Q: The target is an Rv3235 family protein from Saccharopolyspora.

Target sequence: MTAAIAAPQATPAPADPASTARPEPTDHGDQPAGRTSSALARYLGGPIVDVLLGRRPLSQVRPRITRPVQNLLNAPSFRGLVREPGLRLCSLHACAITPDHVEGCAVIGSDLRTRAVVLRWERSPHGWLCTFLCTV

Starting minibinder: NEEEKEKEEKELKKIAKKLQKKMKKAGVSSEERKAFAYIAEALIHLFEHDGMPYKDVKKDLKEEYEEAMEEAKKQ

Predicted complex (target, then binder):
Amino acid sequence: MTAAIAAPQATPAPADPASTARPEPTDHGDQPAGRTSSALARYLGGPIVDVLLGRRPLSQVRPRITRPVQNLLNAPSFRGLVREPGLRLCSLHACAITPDHVEGCAVIGSDLRTRAVVLRWERSPHGWLCTFLCTV
Amino acid sequence: NEEEKEKEEKELKKIAKKLQKKMKKAGVSSEERKAFAYIAEALIHLFEHDGMPYKDVKKDLKEEYEEAMEEAKKQ
């Protein structure tokens, strides 16, 4: 089950699956060399993963996600995910790309299959917002 | 409570700055120091606006610092 989410409202970049083949991004110039943070993964990713696993109601993360991400998490395909036997988090990683941008990846497994979930957060004056969520 | 939160926010920023200075004195690379700064700023923002407890942010700042220092020693 592949679910793609529209980009944030400002500039909905088309999903460039193959073209975003990680063009060694120096797009903001200040990219750290792949350092992950378990604290960021836990605090930014954990609540959203809990929703994906059916352990947390979507309403509890609503202030931390954009409308497109909320719509994706409400979609029937994602709601069906929590019914898969053996559903669990296999790994969760996050990297601060810039002071305003965090990227992460969750690997979620079940007895049926394993899925990677790509996540992005943007800093806002009112907290971090998850602005992108896509399964691969 | 809001005055205490403002005091705690200032303390977290002070801690992050002090840790960055220690990293620089220890010869930690500018790339690694920049990565720490981004993580620290993100964690403090979580304290400020996302309800992360002061105690957890302080602990996580120190753990990130210790990990960076250990990596520098392996070089």

A: All structures and effects on binding here are a prediction model's estimates, presumably reasonable but not measured.

Q: The first step changes the binder's E to M at position 32, Y to L at 38, A to K at 42 and D to N at 50. What happens?

A: Binding is predicted to diminish sharply, and the binder has no reliable placement. Its A42 sat against target L40 and W128, a hydrophobic patch that probably suits a long, charged lysine poorly. The salt bridge from binder E32 to target R35 is also no longer possible, so no single substitution can be blamed.

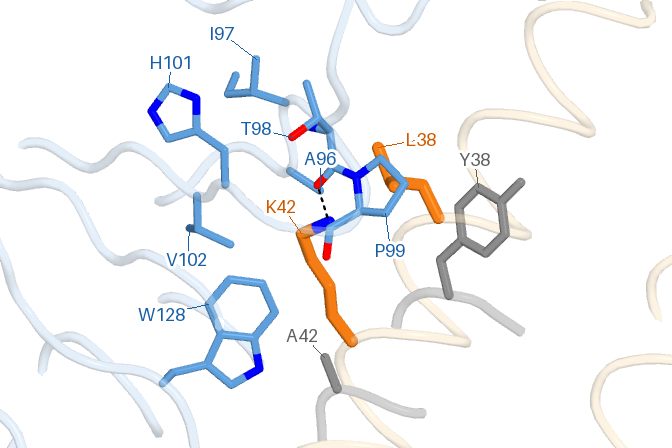
Y to L at position 38 and A to K at 42, with old side chains gray, new ones orange and target residues, including P99 and W128, blue. The close-ups each come from a single predicted structure, whose polar contacts are dashed; a bond that most other predictions lack is treated as absent in the text.

Q: What about Y to F at position 38, D to N at 50 and E to M at 64?

A: These are predicted to be very damaging, leaving the binding mode uncertain. Binder E64 paired with target R35 and hydrogen-bonded to target S37, roles methionine cannot fill. Binder Y38 also loses its hydroxyl and D50 its charge, and any of these could matter.

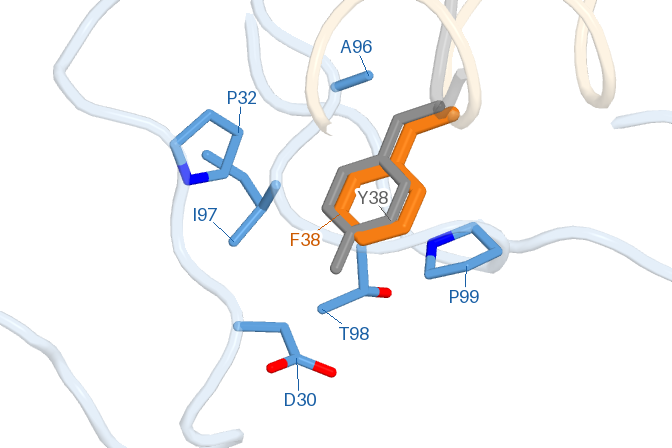
Y to F at position 38, near target A96, I97, T98 and P99.

Q: And Y to K at position 38, I to A at 39, A to E at 42 and L to E at 46?

A: A large loss of binding is predicted, with no dependable complex. These binder residues covered largely nonpolar target surface, including L40, Y43, P99 and W128. Burying charges there while shortening the isoleucine is probably costly.

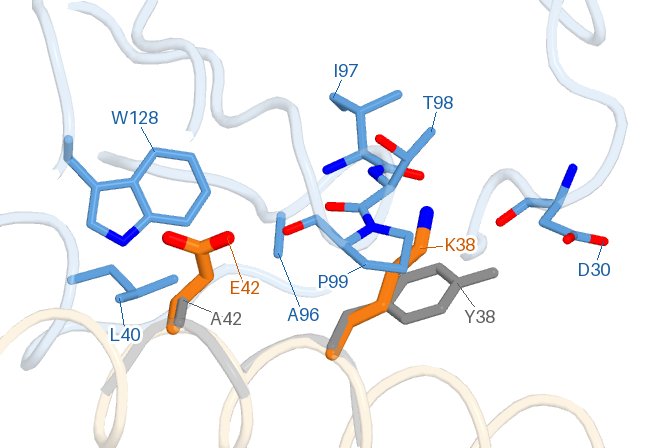
Y to K at position 38 and A to E at 42, with target L40, P99 and W128.

Q: What does A to V at position 42 do alone?

A: It is predicted to boost binding greatly, and it enters the working design. Alanine touched target L40 and W128, while valine also reaches P99 and V102. Its extra methyl groups appear to fill a hydrophobic hollow, outweighing the loss of hydrogen bonds from binder position 42 to target W128 and binder H45 to target S124.

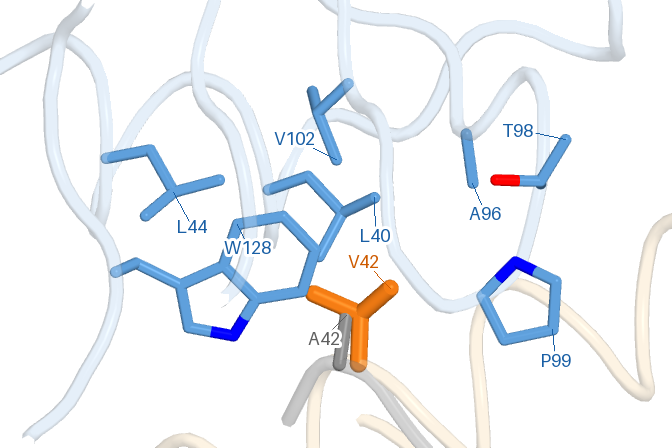
A to V at position 42, among target L40, P99, V102 and W128.

Q: From there, how does D to M at position 60 fare?

A: It is predicted to be severely damaging, and the binder's position becomes uncertain. Binder D60 lay against target A39 and formed a salt bridge with target R42. Neutral methionine may leave that arginine without a partner.

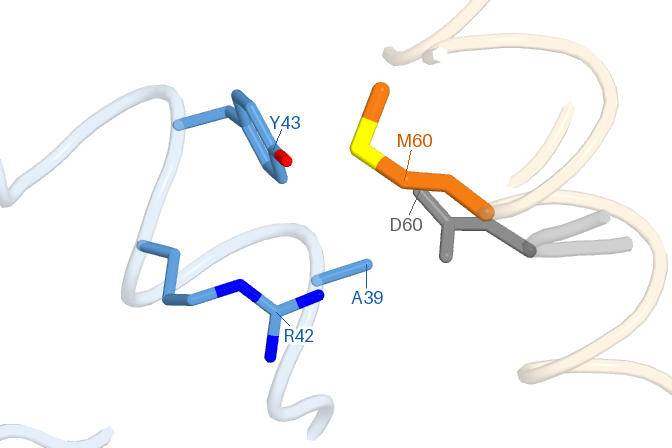
D to M at position 60, beside target A39, R42 and Y43.

Q: And L to F at position 46?

A: Predicted binding diminishes greatly. The leucine rested on target W128, whereas the ring meets target Y43, L44 and R64. Binder V42 loses target V102, and binder D50 loses target G127 and its hydrogen bond to the W128 backbone. In this setting, the extra bulk seems to unsettle its neighbours.

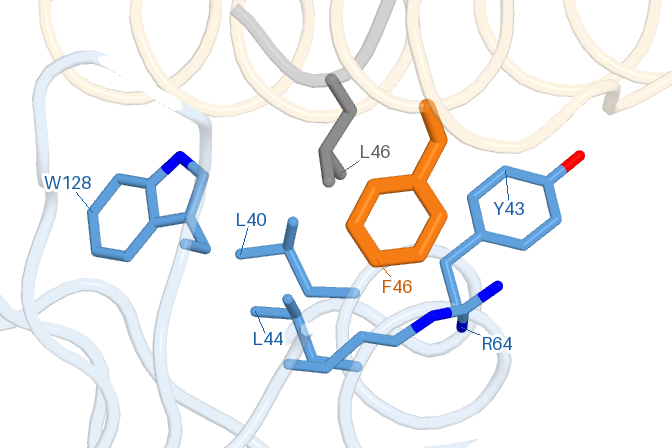
L to F at position 46, with target Y43, L44, R64 and W128.

Q: Suppose L to F at position 46 comes with S to K at 30 and A to E at 35?

A: That is also predicted to be highly damaging. Binder K30 makes no lasting contact, and E35 only grazes target G34 and R35. The phenylalanine does reach target W128, but binder D50 again loses its hydrogen bond there, a possible common cause. Binder V42 also loses target P99.

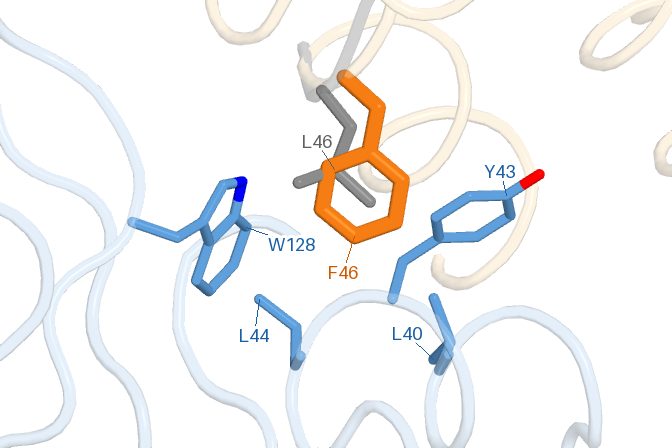
L to F at position 46, with target L40, Y43, L44 and W128.

Q: What follows from I to K at position 39, E to D at 41, L to F at 43 and M to Q at 52?

A: A steep drop in predicted binding, without a trustworthy structure. Binder I39 and L43 covered target L40, and binder M52 leaned on target Y43. Lysine and glutamine are plausibly too polar for those surfaces, though their effects are not isolated.

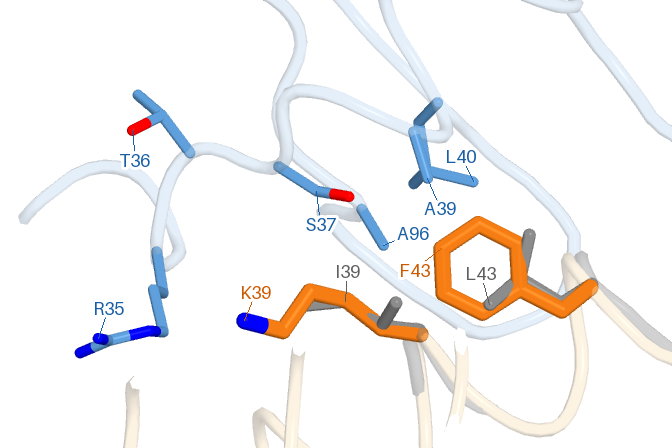
I to K at position 39 and L to F at 43, near target R35, S37 and L40.

Q: How about Y to L at position 38, V to K at 42 and A to L at 68?

A: The set is predicted to diminish binding heavily, and no clear binding mode emerges. Lysine puts a charge where valine fitted among target L40, P99, V102 and W128. The binder's aromatic cover over target I97 to P99 goes too, and either loss could be responsible.

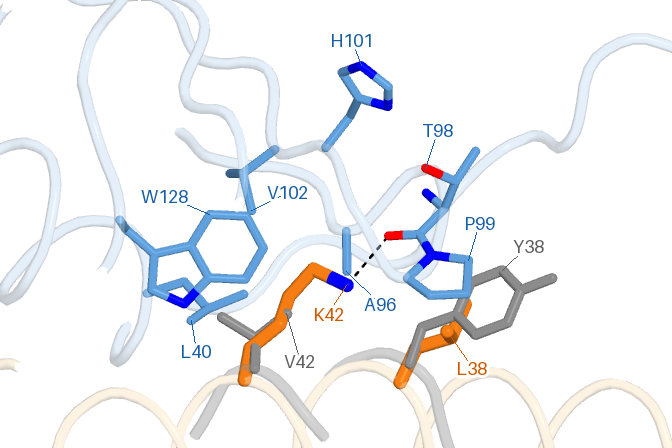
V to K at position 42 and Y to L at 38, with target L40, P99, V102 and W128.

Q: And A to G at position 35, I to Y at 39 and L to P at 46?

A: These are predicted to be very damaging, and the binder cannot be placed reliably. All lie in its second helix, the main contact surface. Glycine and proline tend to destabilize helices, and tyrosine may crowd target S37 and L40, where isoleucine fitted.

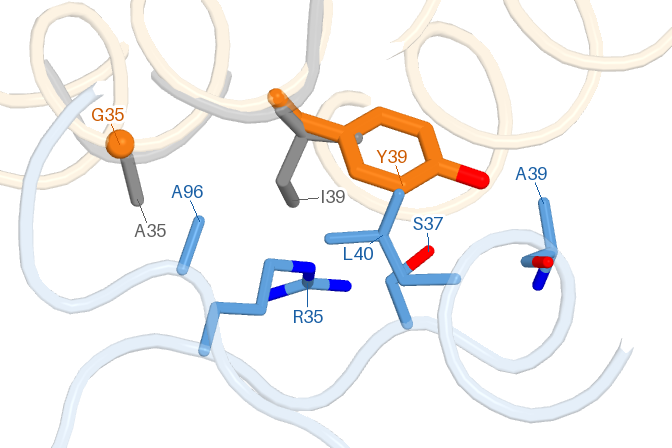
I to Y at position 39 and A to G at 35, near target R35, S37 and L40.

Q: What about M to L at position 23, H to Y at 49 and M to L at 52?

A: This step is predicted to be advantageous, and all three join the working design. Binder H49 only brushed the target loop from P125 to G127, while tyrosine settles against G127. Binder L52 keeps the contact with target Y43, now joined by binder L43, L46 and D60. Binder L23 has no steady target contact. Closer packing around the target's tyrosine may explain the gain, but the credit cannot be divided.

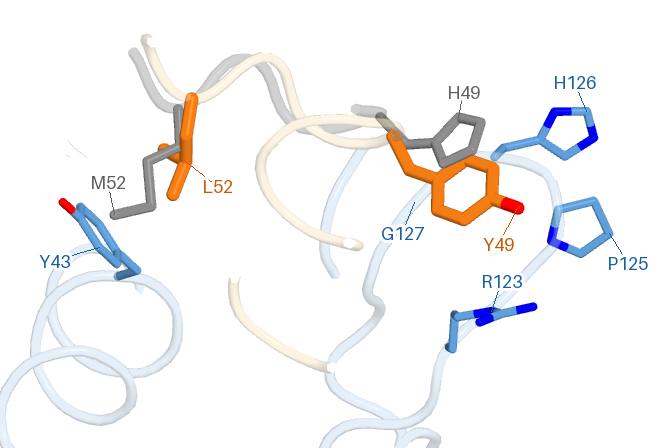
H to Y at position 49 and M to L at 52, with target Y43 and P125 to G127.

Q: How do E to M at position 41, L to M at 52 and D to M at 56 fare?

A: Binding is predicted to diminish markedly. The binder shifts, with position 41 moving from target P99 to V118. Binder positions 43, 52 and 56 lose target Y43, binder I39 loses target L40, and binder H45 loses target W128. The added hydrophobic surface may favor a poorer arrangement.

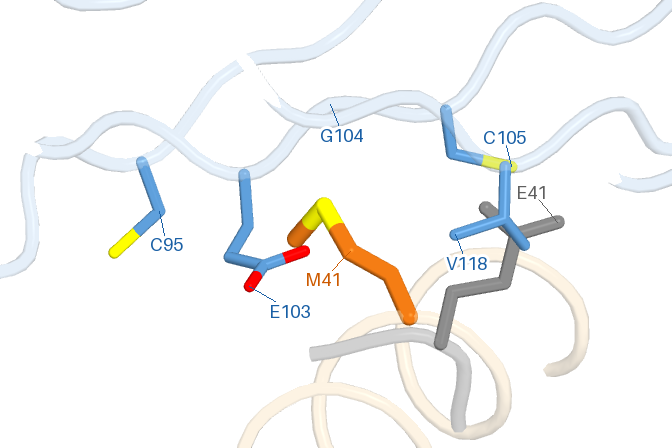
E to M at position 41, near target C95, C105 and V118.

Q: And E to L at position 4, A to E at 35, H to S at 45 and A to V at 68?

A: Together they are predicted to boost binding, and all four are carried forward. Binder H45 hydrogen-bonded to target R123 and lay against target W128; the smaller serine hydrogen-bonds to W128 instead. Binder E35 and V68 press on target R35, which the alanines only skimmed. Binder I39 reaches it too, and binder E71 replaces E67 as its salt-bridge partner. Binder L4 makes no lasting contact. The serine or the better enclosure of the arginine could account for the gain.

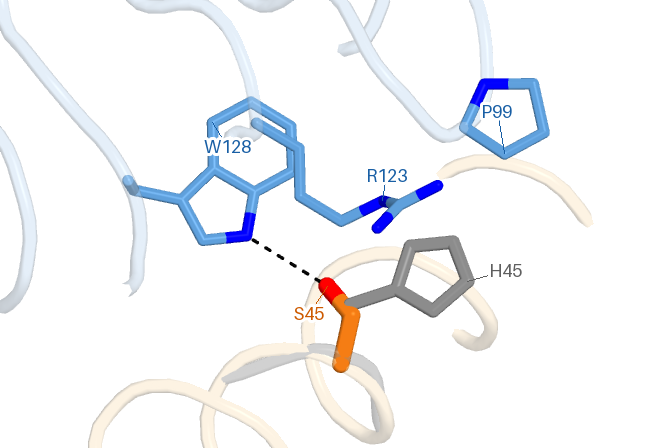
H to S at position 45, with target P99, R123 and W128.

Q: What comes of I to K at position 39, Y to F at 49, D to V at 50 and E to K at 64?

A: They are predicted to be severely damaging, leaving no credible placement. They remove the groups linking binder Y49 to target R123, binder D50 to target R64 and W128, and binder E64 to target S37. Lysine at 39 might also repel target R35.

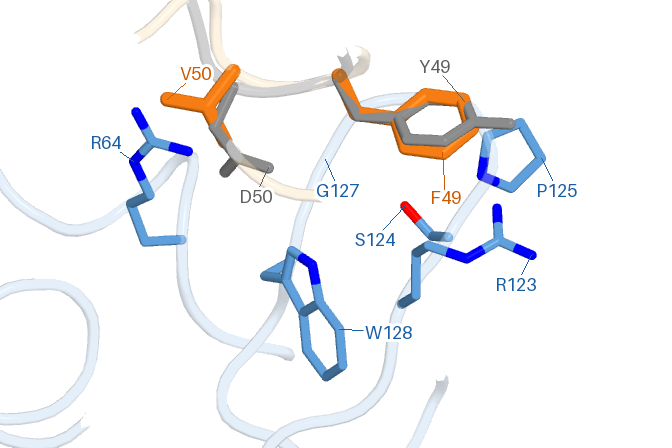
Y to F at position 49 and D to V at 50, near target R64, R123 and W128.

Q: What about Q to D at position 20, L to F at 46 and D to M at 60?

A: This combination is predicted to be tolerated, with binding about level, so the working design stays. Binder F46 keeps target Y43 and W128 and adds L40 and L44, while binder D20 has no steady contact. The substitutions at 46 and 60 were each very damaging in earlier predictions. Here, though, binder D50 retains its hydrogen bond to target W128, and binder E63 takes over the salt bridge to target R42, which may explain the difference.

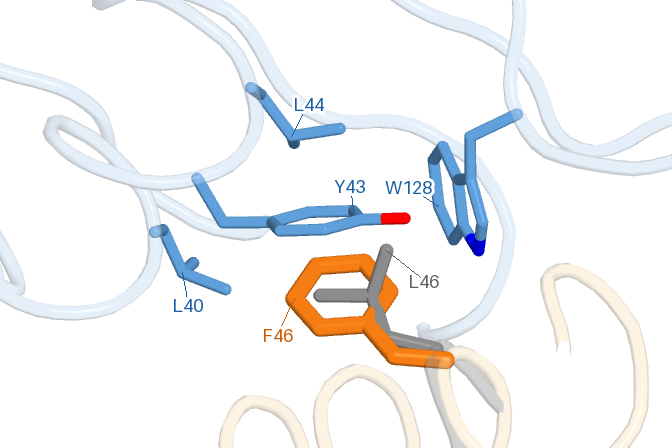
L to F at position 46, among target L40, Y43, L44 and W128.

Q: And I to R at position 39, L to F at 43, L to M at 52 and E to S at 67?

A: Predicted binding diminishes sharply. Binder R39 still touches target L40 but brings positive charge close to target R35, which loses its salt bridge with binder E71. Binder F43 and M52 keep the earlier contacts and position 67 was marginal, so repulsion is a likely, though unisolated, cause.

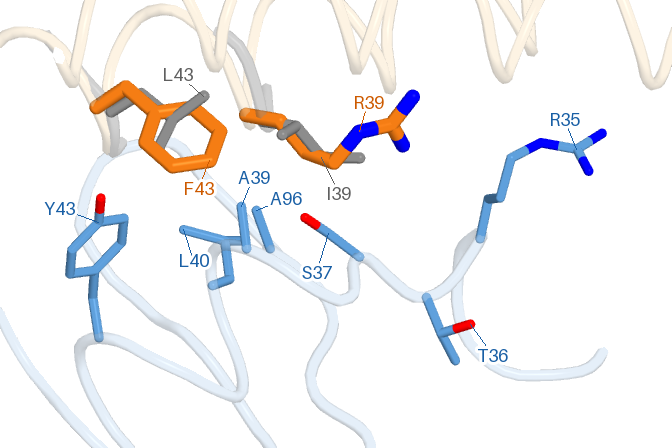
I to R at position 39 and L to F at 43, with target R35, L40 and Y43.

Q: What does E to A at position 41 do by itself?

A: It is predicted to be tolerated, making little difference, and the working design keeps glutamate. Alanine still touches target P99, suggesting that this contact needs neither the charge nor the length.

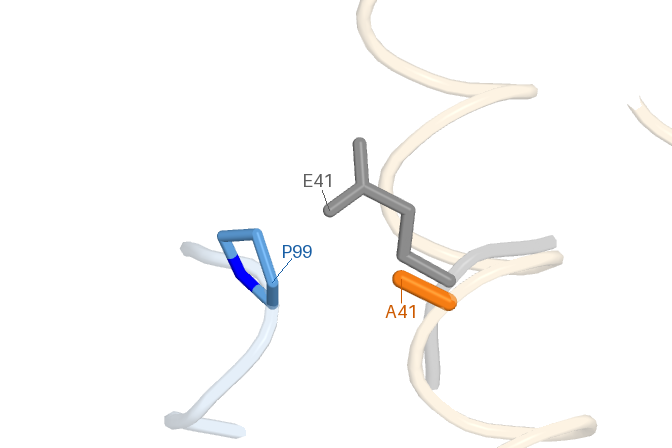
E to A at position 41, beside target P99.

Q: How about Y to W at position 38, I to L at 39, E to D at 41 and D to H at 50?

A: The step is predicted to be highly damaging. Binder W38 still covers target I97 to P99, and binder H50 keeps the hydrogen bond to target W128, but the salt bridge to target R64 disappears. Binder positions 35 and 39 also slip off target R35, and binder D41 scarcely reaches target P99. These modest changes may not fully explain so large a drop.

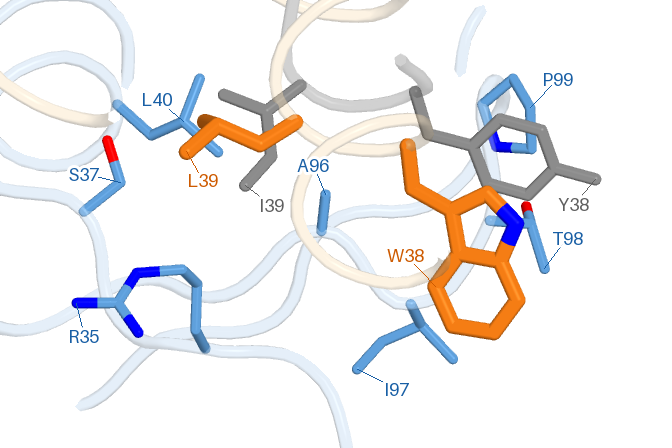
Y to W at position 38 and I to L at 39, with target R35, L40 and I97 to P99.

Q: And E to F at position 35, D to A at 50, L to I at 52 and D to E at 56?

A: Binding is predicted to diminish greatly, and the complex is too uncertain to read. Alanine cannot replace binder D50's polar links to target R64 and W128. The changes at 35 and 52 could also disturb packing against target R35 and Y43.

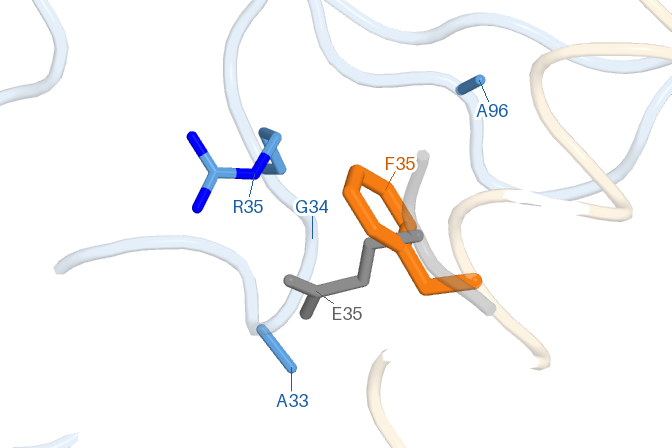
E to F at position 35, near target A33, G34 and R35.

Q: Which design comes out best overall?

A: The working design from step 13, which has a confidently modelled interface and is predicted to bind far better than the start. It carries E to L at position 4, M to L at 23, A to E at 35, A to V at 42, H to S at 45, H to Y at 49, M to L at 52 and A to V at 68.

Final sequence: NEELKEKEEKELKKIAKKLQKKLKKAGVSSEERKEFAYIAEVLISLFEYDGLPYKDVKKDLKEEYEEVMEEAKKQ

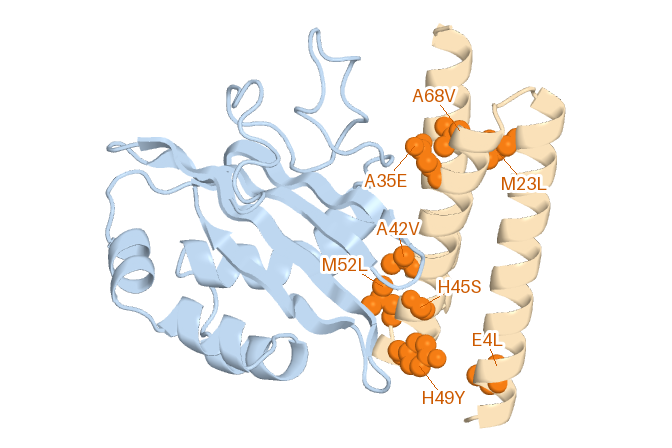
The final complex, with the target pale blue, the binder pale orange and side chains that differ from the start as orange spheres.

Q: What does this target want from a binder?

A: The predictions favor a hydrophobic face on the binder's second helix. The clearest evidence is for valine at 42, fitting among target L40, P99, V102 and W128. Around it, binder Y38 covers target I97 to P99, and the aliphatic binder residues I39, L43 and L46, with loop residue L52, cover target L40, Y43 and W128 between them.

At the rim, they favor acidic partners for the target's arginines: binder D50 for target R64, binder D60 or perhaps E63 for target R42, and binder E71 for target R35, which binder E35 and V68 also flank. Hydrogen bonds run from binder S45 and D50 to target W128, binder Y49 to target R123, and binder E64 to target S37. Most of these preferences rest on grouped substitutions and are less certain. Binder position 41 accepts alanine.

The predictions argue against charge at binder position 42, positive charge at 39, helix breakers along the contact face and replacing D50. Phenylalanine at 46 and methionine at 60 appear tolerable only where the nearby polar links survive or are replaced.